Designing an antibody Fv against a Pithovirus proliferating cell nuclear antigen

The target was proliferating cell nuclear antigen from Pithoviruses.

Target sequence: MEPVVSSFPLTHEIKDGTLHISCSSKGRRREELFIELVERAVYIRNKDNKTLLLCFVVSNKYDCATLKLFYREDRLLFTVQPSQRQDYRVLEFED

Starting Fv, numbered sequentially along each chain: VH: EVQLVESGGGLVQPGGSLRLSCAASGFTFGKYVMSWVRQAPGKGLEWVSLIFLQDLTSYADSVKGRFIISRDNSKNTLYLQMNSLRAEDTAVYYCARINLDYSGLVWGQGTTVTVSS VL: DIQLTQSPSFLSASVGDRVTITCRASQGISEVLAWYQQKPGKAPKLLIYGASSLDSGVPSRFSGSGSGTEFKLTISSLQPEDFATYYCQQGFNLNPITFGQGTRLEIK

Computed backbone of the complex, before any changes:
Amino acid sequence: MEPVVSSFPLTHEIKDGTLHISCSSKGRRREELFIELVERAVYIRNKDNKTLLLCFVVSNKYDCATLKLFYREDRLLFTVQPSQRQDYRVLEFED
Amino acid sequence: EVQLVESGGGLVQPGGSLRLSCAASGFTFGKYVMSWVRQAPGKGLEWVSLIFLQDLTSYADSVKGRFIISRDNSKNTLYLQMNSLRAEDTAVYYCARINLDYSGLVWGQGTTVTVSS
Amino acid sequence: DIQLTQSPSFLSASVGDRVTITCRASQGISEVLAWYQQKPGKAPKLLIYGASSLDSGVPSRFSGSGSGTEFKLTISSLQPEDFATYYCQQGFNLNPITFGQGTRLEIK
Repeated sequence: MEPVVSSFPLTHEIKDGTLHISCSSKGRRREELFIELVERAVYIRNKDNKTLLLCFVVSNKYDCATLKLFYREDRLLFTVQPSQRQDYRVLEFED
Repeated sequence: EVQLVESGGGLVQPGGSLRLSCAASGFTFGKYVMSWVRQAPGKGLEWVSLIFLQDLTSYADSVKGRFIISRDNSKNTLYLQMNSLRAEDTAVYYCARINLDYSGLVWGQGTTVTVSS
Repeated sequence: DIQLTQSPSFLSASVGDRVTITCRASQGISEVLAWYQQKPGKAPKLLIYGASSLDSGVPSRFSGSGSGTEFKLTISSLQPEDFATYYCQQGFNLNPITFGQGTRLEIK
């Protein structure tokens, strides 16, 4: 039995507070990929038939609105900034 | 209160089929990722299949081509169609909801599938 | 797939003891790790989510720590009802979700 290893192994590291997530494209060109963010999950799919290749979750310690995607050589790179603590707001009356 | 109630388990011969159902309540069903997880007698937890919000599906290698996960959002029900059953499929099958905010699972109580001659 | 390895696989301890169970991931998973308690004949019960957040209604003697690849579940003062099997689970990669092999905790 061959060991089963993720076809898209993910790496994870923090640089200056920024979360960096990367994976191999496994030889796929960026035009062959359909990549979407839904809620806190990033979906990496084949563009032709929309089949799922990988899905990973962005921790709630990070702000998904800042998520950026790069293609570097044969790798996908995602960067995301930490969430800002937004516990302050002026309350307004509701009716 | 979130509730997941599995049904459809039973005794079946090798090569047979079963369809499991999971009735969900207490949350907006179509807005969650749902999963089946199984546990063979005396063994650990093994992920079986997952259905995403876009109705994308994924399967463990051990069940690919034999099991089909699906959902009916109008009935708040998750399904697992199990075909070509084998003795090693004998397990308690749990329905699970994935909470992406917590990154954890909400579990049903399970339904038992026994595959034997 | 992200492999989770729990240590120890089996633990025997006395009431009142402090116990620690370790879960090691084969790659970084941020803080996206959960701990479950399972008693015989029951479904797993969520104890800890996000590596360190206690689920509602879980006794405060349970705590979780860690990030990246190494995580710990600690019971600060073991009680008789803590006899169970404990599992870690990563939810960082949803294709697939993976579980540790389990740690059986027996009370002496």

All structures and binding outcomes described here were predicted by a model, and none was measured.

Round 1 introduced S53D in CDR-L2 of VL. Per the model, this edit probably enhanced recognition of the target. The serine had made no lasting contact, whereas the aspartate formed a hydrogen bond with target N60 and a salt bridge with K61, suggesting that an acid suited this polar, positively charged loop. Elsewhere, VL E31 and V32 gained packing on target S59 and V57, respectively, although VH Q54 stopped packing on target Y43 and VH D101 came near the like-charged target E39. The variant became the parent, the design on which further edits were made.

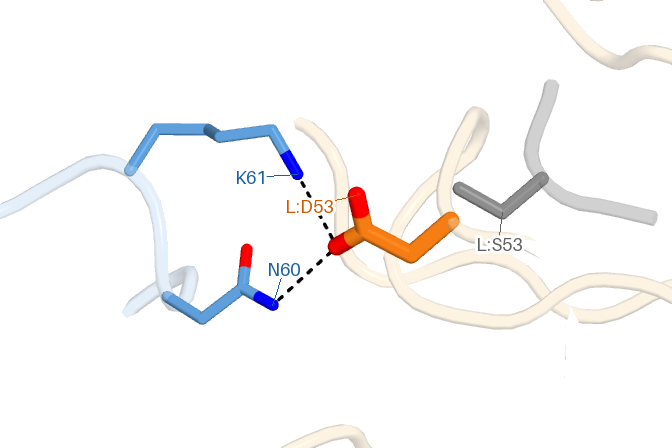
VL S53D beside target N60 and K61, with the old side chain in gray, the new one in orange and target residues in blue. These views use one predicted model apiece and draw its polar contacts as dashes; only those that persist from model to model count as bonds in the text.

Round 2 tested Y102R in CDR-H3 of VH. The sequence containing it was predicted to bind about as tightly as the parent. The tyrosine had only grazed target N60, and the arginine found no steady partner, so little appeared to be lost or gained. The tyrosine was retained.

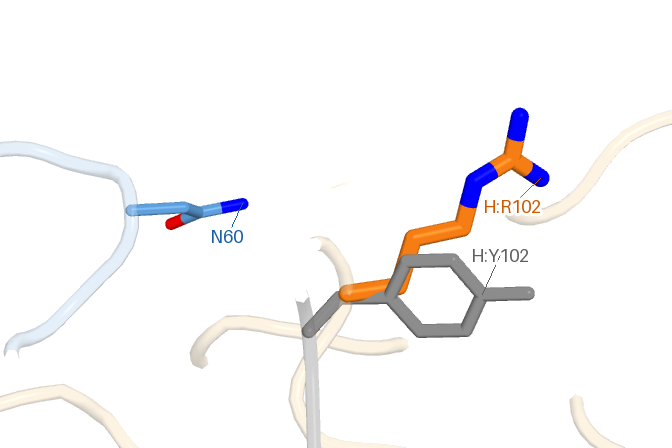
VH Y102R with target N60.

Round 3 made the edit Q54D in CDR-H2 of VH. On this prediction, it would weaken binding. A hydrogen bond to target R45 became a salt bridge, which might have seemed an advantage. However, the glutamine had bonded to target E36 in the starting design, and an acid so near that glutamate may have cost more than the salt bridge returned. The parent was kept.

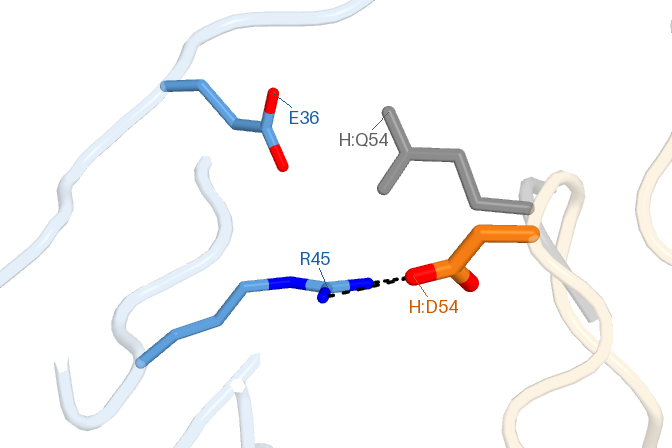
VH Q54D with target E36 and R45.

Round 4 examined L94Y in CDR-L3 of VL. The computed outcome was a large loss of binding, and the edit was dropped. Like the leucine, the tyrosine packed on target C55 and V57 and shared a backbone hydrogen bond with C55. VL N95 and VH Y59 even gained contacts, while VL E31 lost its packing on target S59. These changes did not readily explain the loss, though the larger ring may have fitted the strand less well.

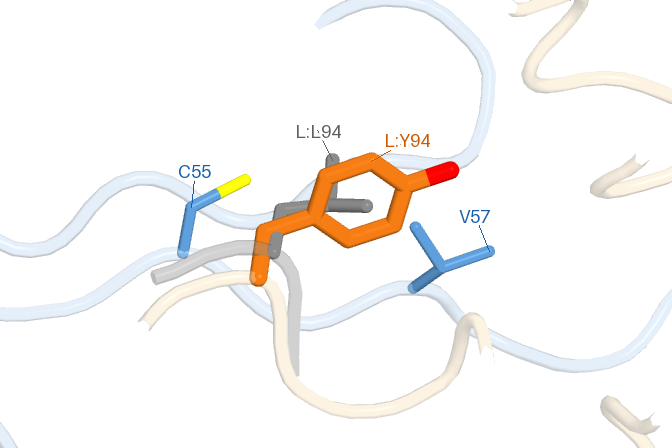
VL L94Y with target C55 and V57.

Round 5 returned to CDR-L2 with VL D53Y. Bearing this substitution, the binder was expected to bind much less strongly. The tyrosine barely reached target K61, replacing neither the salt bridge there nor the hydrogen bond to N60. The packing that VL E31 and V32 had gained in round 1 also vanished. This supported the view that the acid helped seat the neighboring loops, and VL D53 stayed.

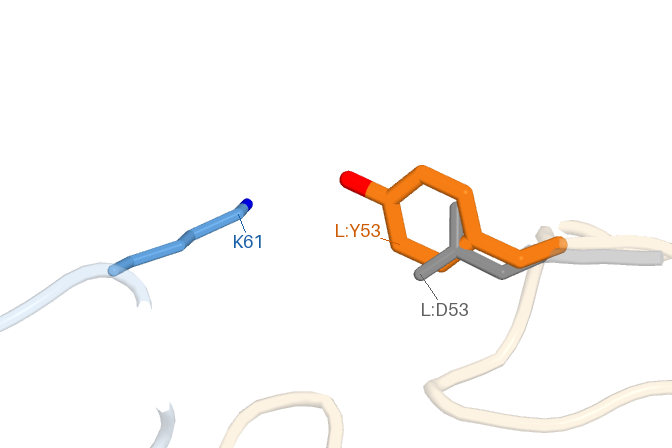
VL D53Y with target K61, the old binder superimposed on the new pose.

Round 6 tried D101E in CDR-H3 of VH. Per the model, it probably impaired recognition of the target. Both acids lay close to target E39, so lengthening the side chain preserved the unfavorable pairing of negative charges and added no new partner. The edit was not kept.

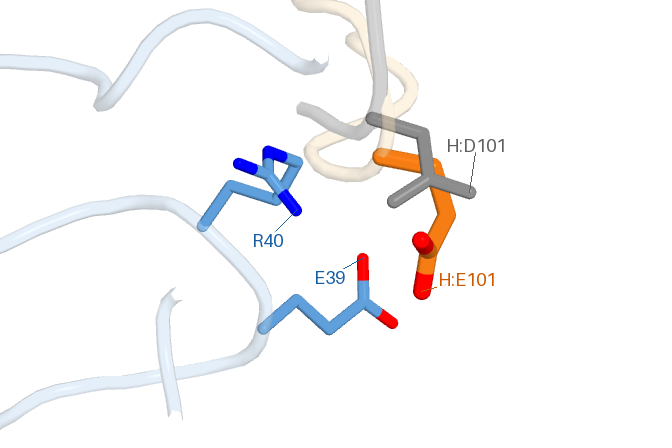
VH D101E with target E39 and R40.

Round 7 changed the same position with VH D101T. The sequence containing this edit bound with essentially unchanged tightness in the model. Threonine removed the like charge, hydrogen bonded to target E39 and packed on R40. The chemistry looked more complementary, but it brought no clear benefit, which suggested that the repulsion had been a minor burden. The parent stood.

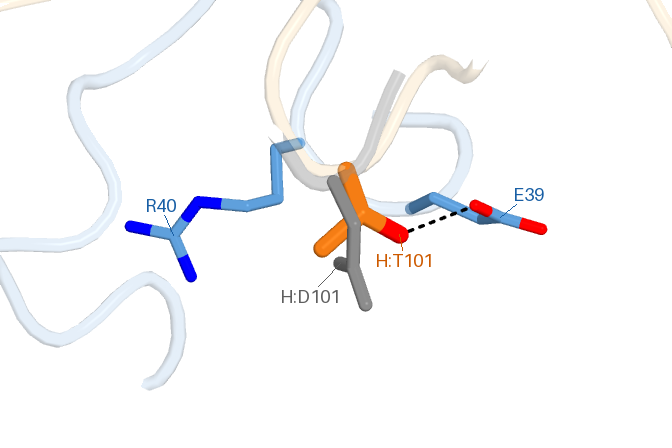
VH D101T with target E39 and R40.

Round 8 placed F92K in CDR-L3 of VL. On this prediction, the edit would make binding far weaker. The phenylalanine had packed against target L10, I21 and F56 while its backbone hydrogen bonded to that of V57. With lysine, the model could not place the binder reliably, so no new contacts could be assigned. A charged side chain was presumably a poor match for this hydrophobic patch, and the edit was discarded.

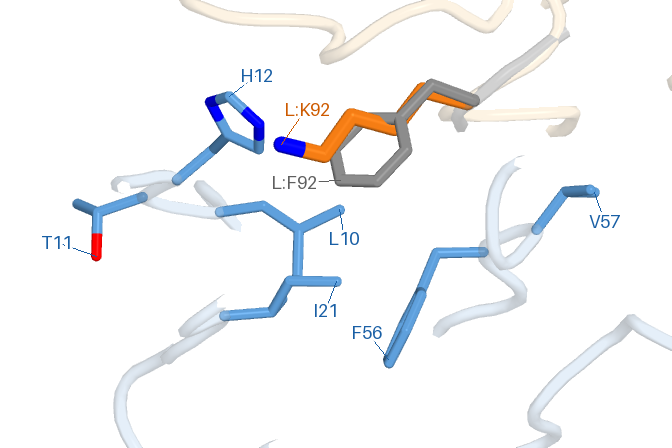
VL F92K superimposed on the parent's pose, with target L10, T11, H12, I21, F56 and V57.

Round 9 introduced S52G in CDR-L2 of VL. The predicted outcome was a loss of binding. The serine had merely brushed target K61, and the glycine made no consistent contact. So small a difference hardly accounted for the result, although glycine may have loosened the loop carrying VL D53. The serine was retained.

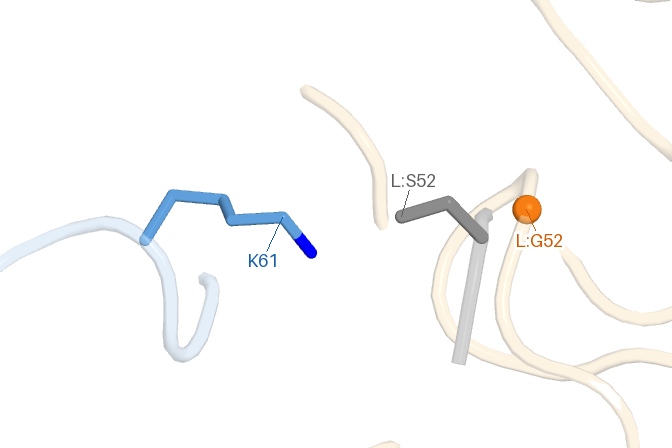
VL S52G with target K61.

Round 10 tested V32P in CDR-L1 of VL. Bearing this substitution, the binder was predicted to hold the target far less strongly. The valine had rested on target V57 and S59, but the proline kept neither contact. Hydrogen bonds from the VL G50 backbone to target K61 and from VL D53 to target N60 were also lost. New contacts by VH L53, VH D101 and VL I29 suggested that the binder had shifted, perhaps because proline constrained the loop. The parent was unchanged.

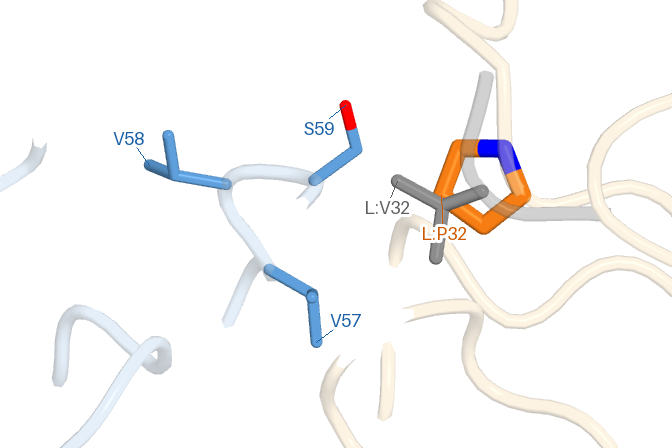
VL V32P with target V57, V58 and S59.

Round 11 made the edit S30H, also in CDR-L1 of VL. Per the model, it probably impaired recognition severely. The serine had lightly touched target H12, L19, S59 and Y62. The histidine packed on all four and formed hydrogen bonds with H12 and the S59 backbone, while the backbones of VL G28 and I29 also bonded to H12. However, VL E31 lost both its hydrogen bond and its packing with target S59. The larger residue may have won its contacts by displacing a better arrangement, and it was not kept.

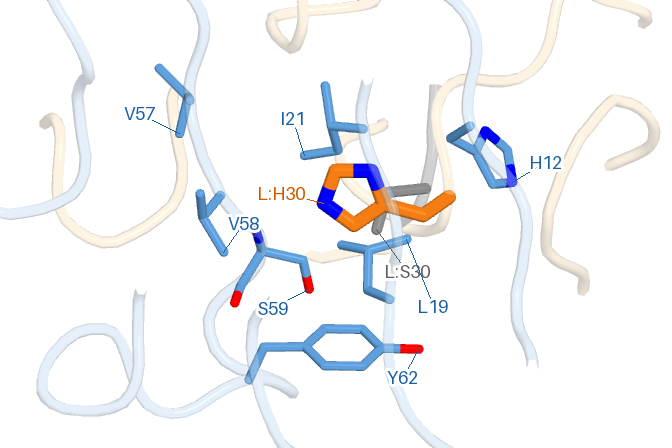
VL S30H with target H12, L19, I21, V57, V58, S59 and Y62.

Round 12 revisited CDR-L3 with VL F92R. The sequence containing it was computed to bind much more loosely. As with lysine, no dependable pose emerged. Despite its flat guanidinium group, arginine apparently could not stand in for a nonpolar ring against target L10, I21 and F56. The phenylalanine stayed.

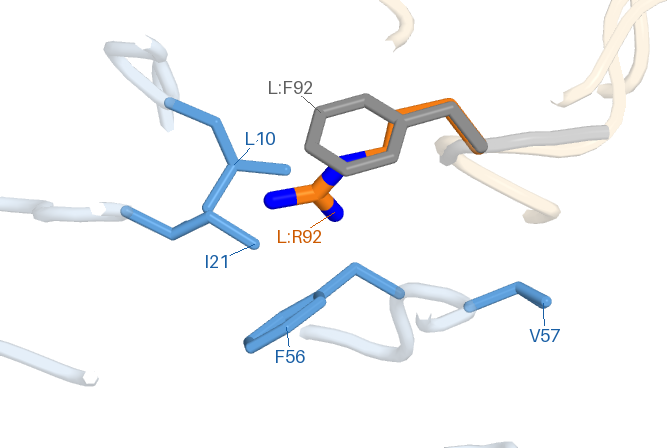
VL F92R superimposed on the parent's pose, with target L10, I21, F56 and V57.

Round 13 examined D101V in CDR-H3 of VH. On this prediction, it would make binding weaker. Valine removed the negative charge beside target E39 but only skimmed E39, R40 and N60. Since the similarly shaped threonine had been tolerated, this site seemed to prefer a short polar side chain, and removing the charge was not enough. The parent was kept.

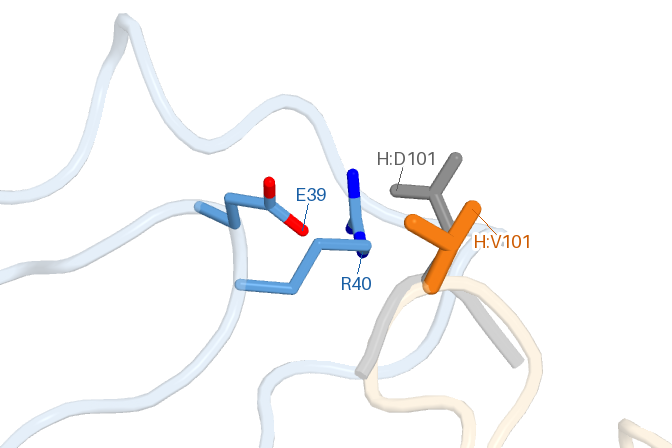
VH D101V with target E39 and R40.

Round 14 tried Q54L in CDR-H2 of VH. The modelled outcome was a large loss of binding. Leucine traded the hydrogen bond to target R45 for packing on V38 and Y43, and VL E31 lost its hold on target S59. Together with round 3, this suggested that a neutral polar side chain best suited the oppositely charged target residues E36 and R45. The glutamine was retained.

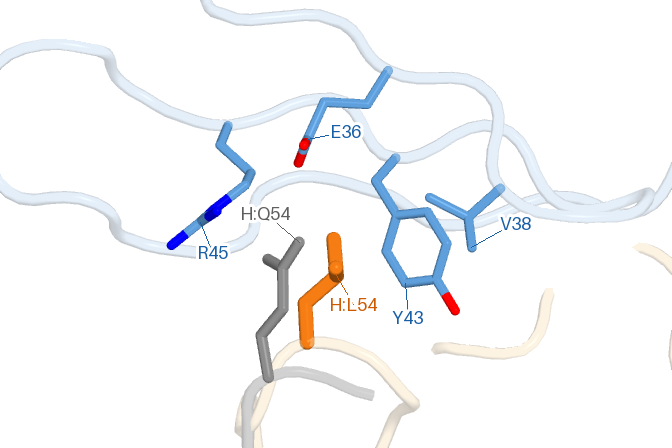
VH Q54L with target E36, V38, Y43 and R45.

Round 15 introduced N95L in CDR-L3 of VL. Bearing this substitution, the binder was expected to bind much more strongly. The asparagine had scarcely touched target C55, whereas the leucine packed on target L52 and L54, plausibly covering nonpolar surface that an amide suited poorly. In addition, VH Y102 now packed on target E39 and A41 and hydrogen bonded to Y43, and VH D101 no longer lay close to target E39. The benefit may therefore have come from both chains. This variant became the parent.

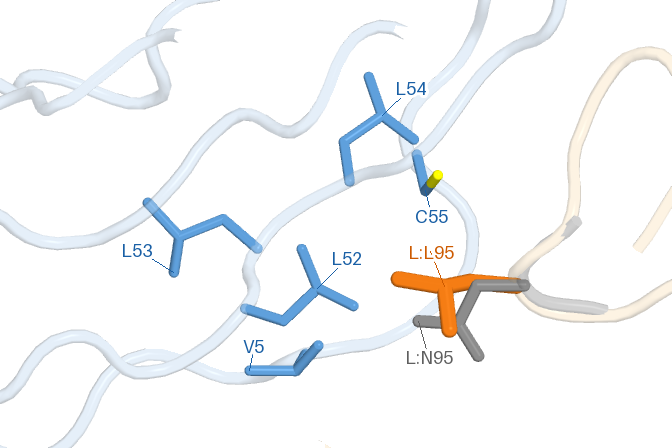
VL N95L with target V5, L52, L53, L54 and C55.

Round 16 tested S30P in CDR-L1 of VL. Per the model, it probably weakened recognition greatly. Proline kept the serine's packing on target H12 and added L19, and VL F92 regained packing on target F56. Across the interface, however, VH Y102 lost its contacts with target E39, A41 and Y43. As with histidine, extra contact here came with losses elsewhere, perhaps through a shift in the binder's seating. The edit was dropped.

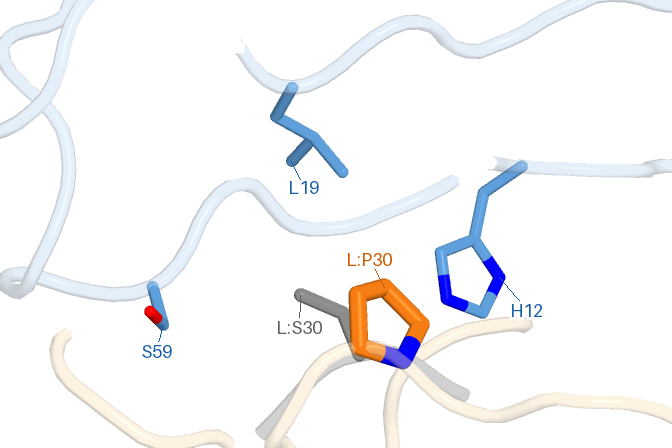
VL S30P with target H12, L19 and S59.

The best design was the variant from round 15, carrying VL S53D and VL N95L. It was predicted to bind far better than the starting Fv, and its interface was modelled with confidence.

Final sequence: VH: EVQLVESGGGLVQPGGSLRLSCAASGFTFGKYVMSWVRQAPGKGLEWVSLIFLQDLTSYADSVKGRFIISRDNSKNTLYLQMNSLRAEDTAVYYCARINLDYSGLVWGQGTTVTVSS VL: DIQLTQSPSFLSASVGDRVTITCRASQGISEVLAWYQQKPGKAPKLLIYGASDLDSGVPSRFSGSGSGTEFKLTISSLQPEDFATYYCQQGFNLLPITFGQGTRLEIK

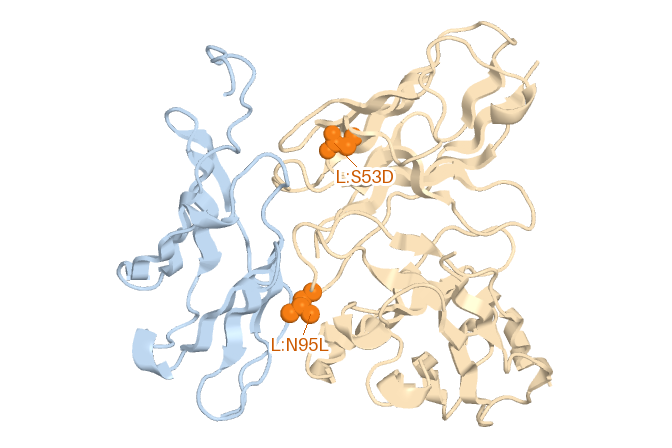
The final complex, with the target in pale blue, the binder in pale orange and the side chains that differ from the start as orange spheres.

The predictions favored a binder whose CDR-L3 paired with the target backbone at C55 and V57 and covered the surrounding nonpolar surface. This called for phenylalanine at VL 92 against target L10 and I21, leucine at VL 94 against target C55 and V57, and leucine at VL 95 against target L52 and L54. At the adjoining target loop, they favored an acid at VL 53 for N60 and K61, with VL E31 and V32 resting on target S59. In VH, the preferred arrangement had a neutral polar Q54 beside target R45 and a short polar residue at 101. VH Y102 reached target Y43 in the best design, and VH F52 and L56 packed around target L52, although those two were never varied.

The predictions argued against positive charge at VL 92, tyrosine at VL 53 or 94, glycine at VL 52, proline at VL 30 or 32, and histidine at VL 30. They also disfavored aspartate or leucine at VH 54 and glutamate or valine at VH 101. The predicted gains came where a barely engaged residue acquired chemistry matching the target surface while the main contacts stayed in place.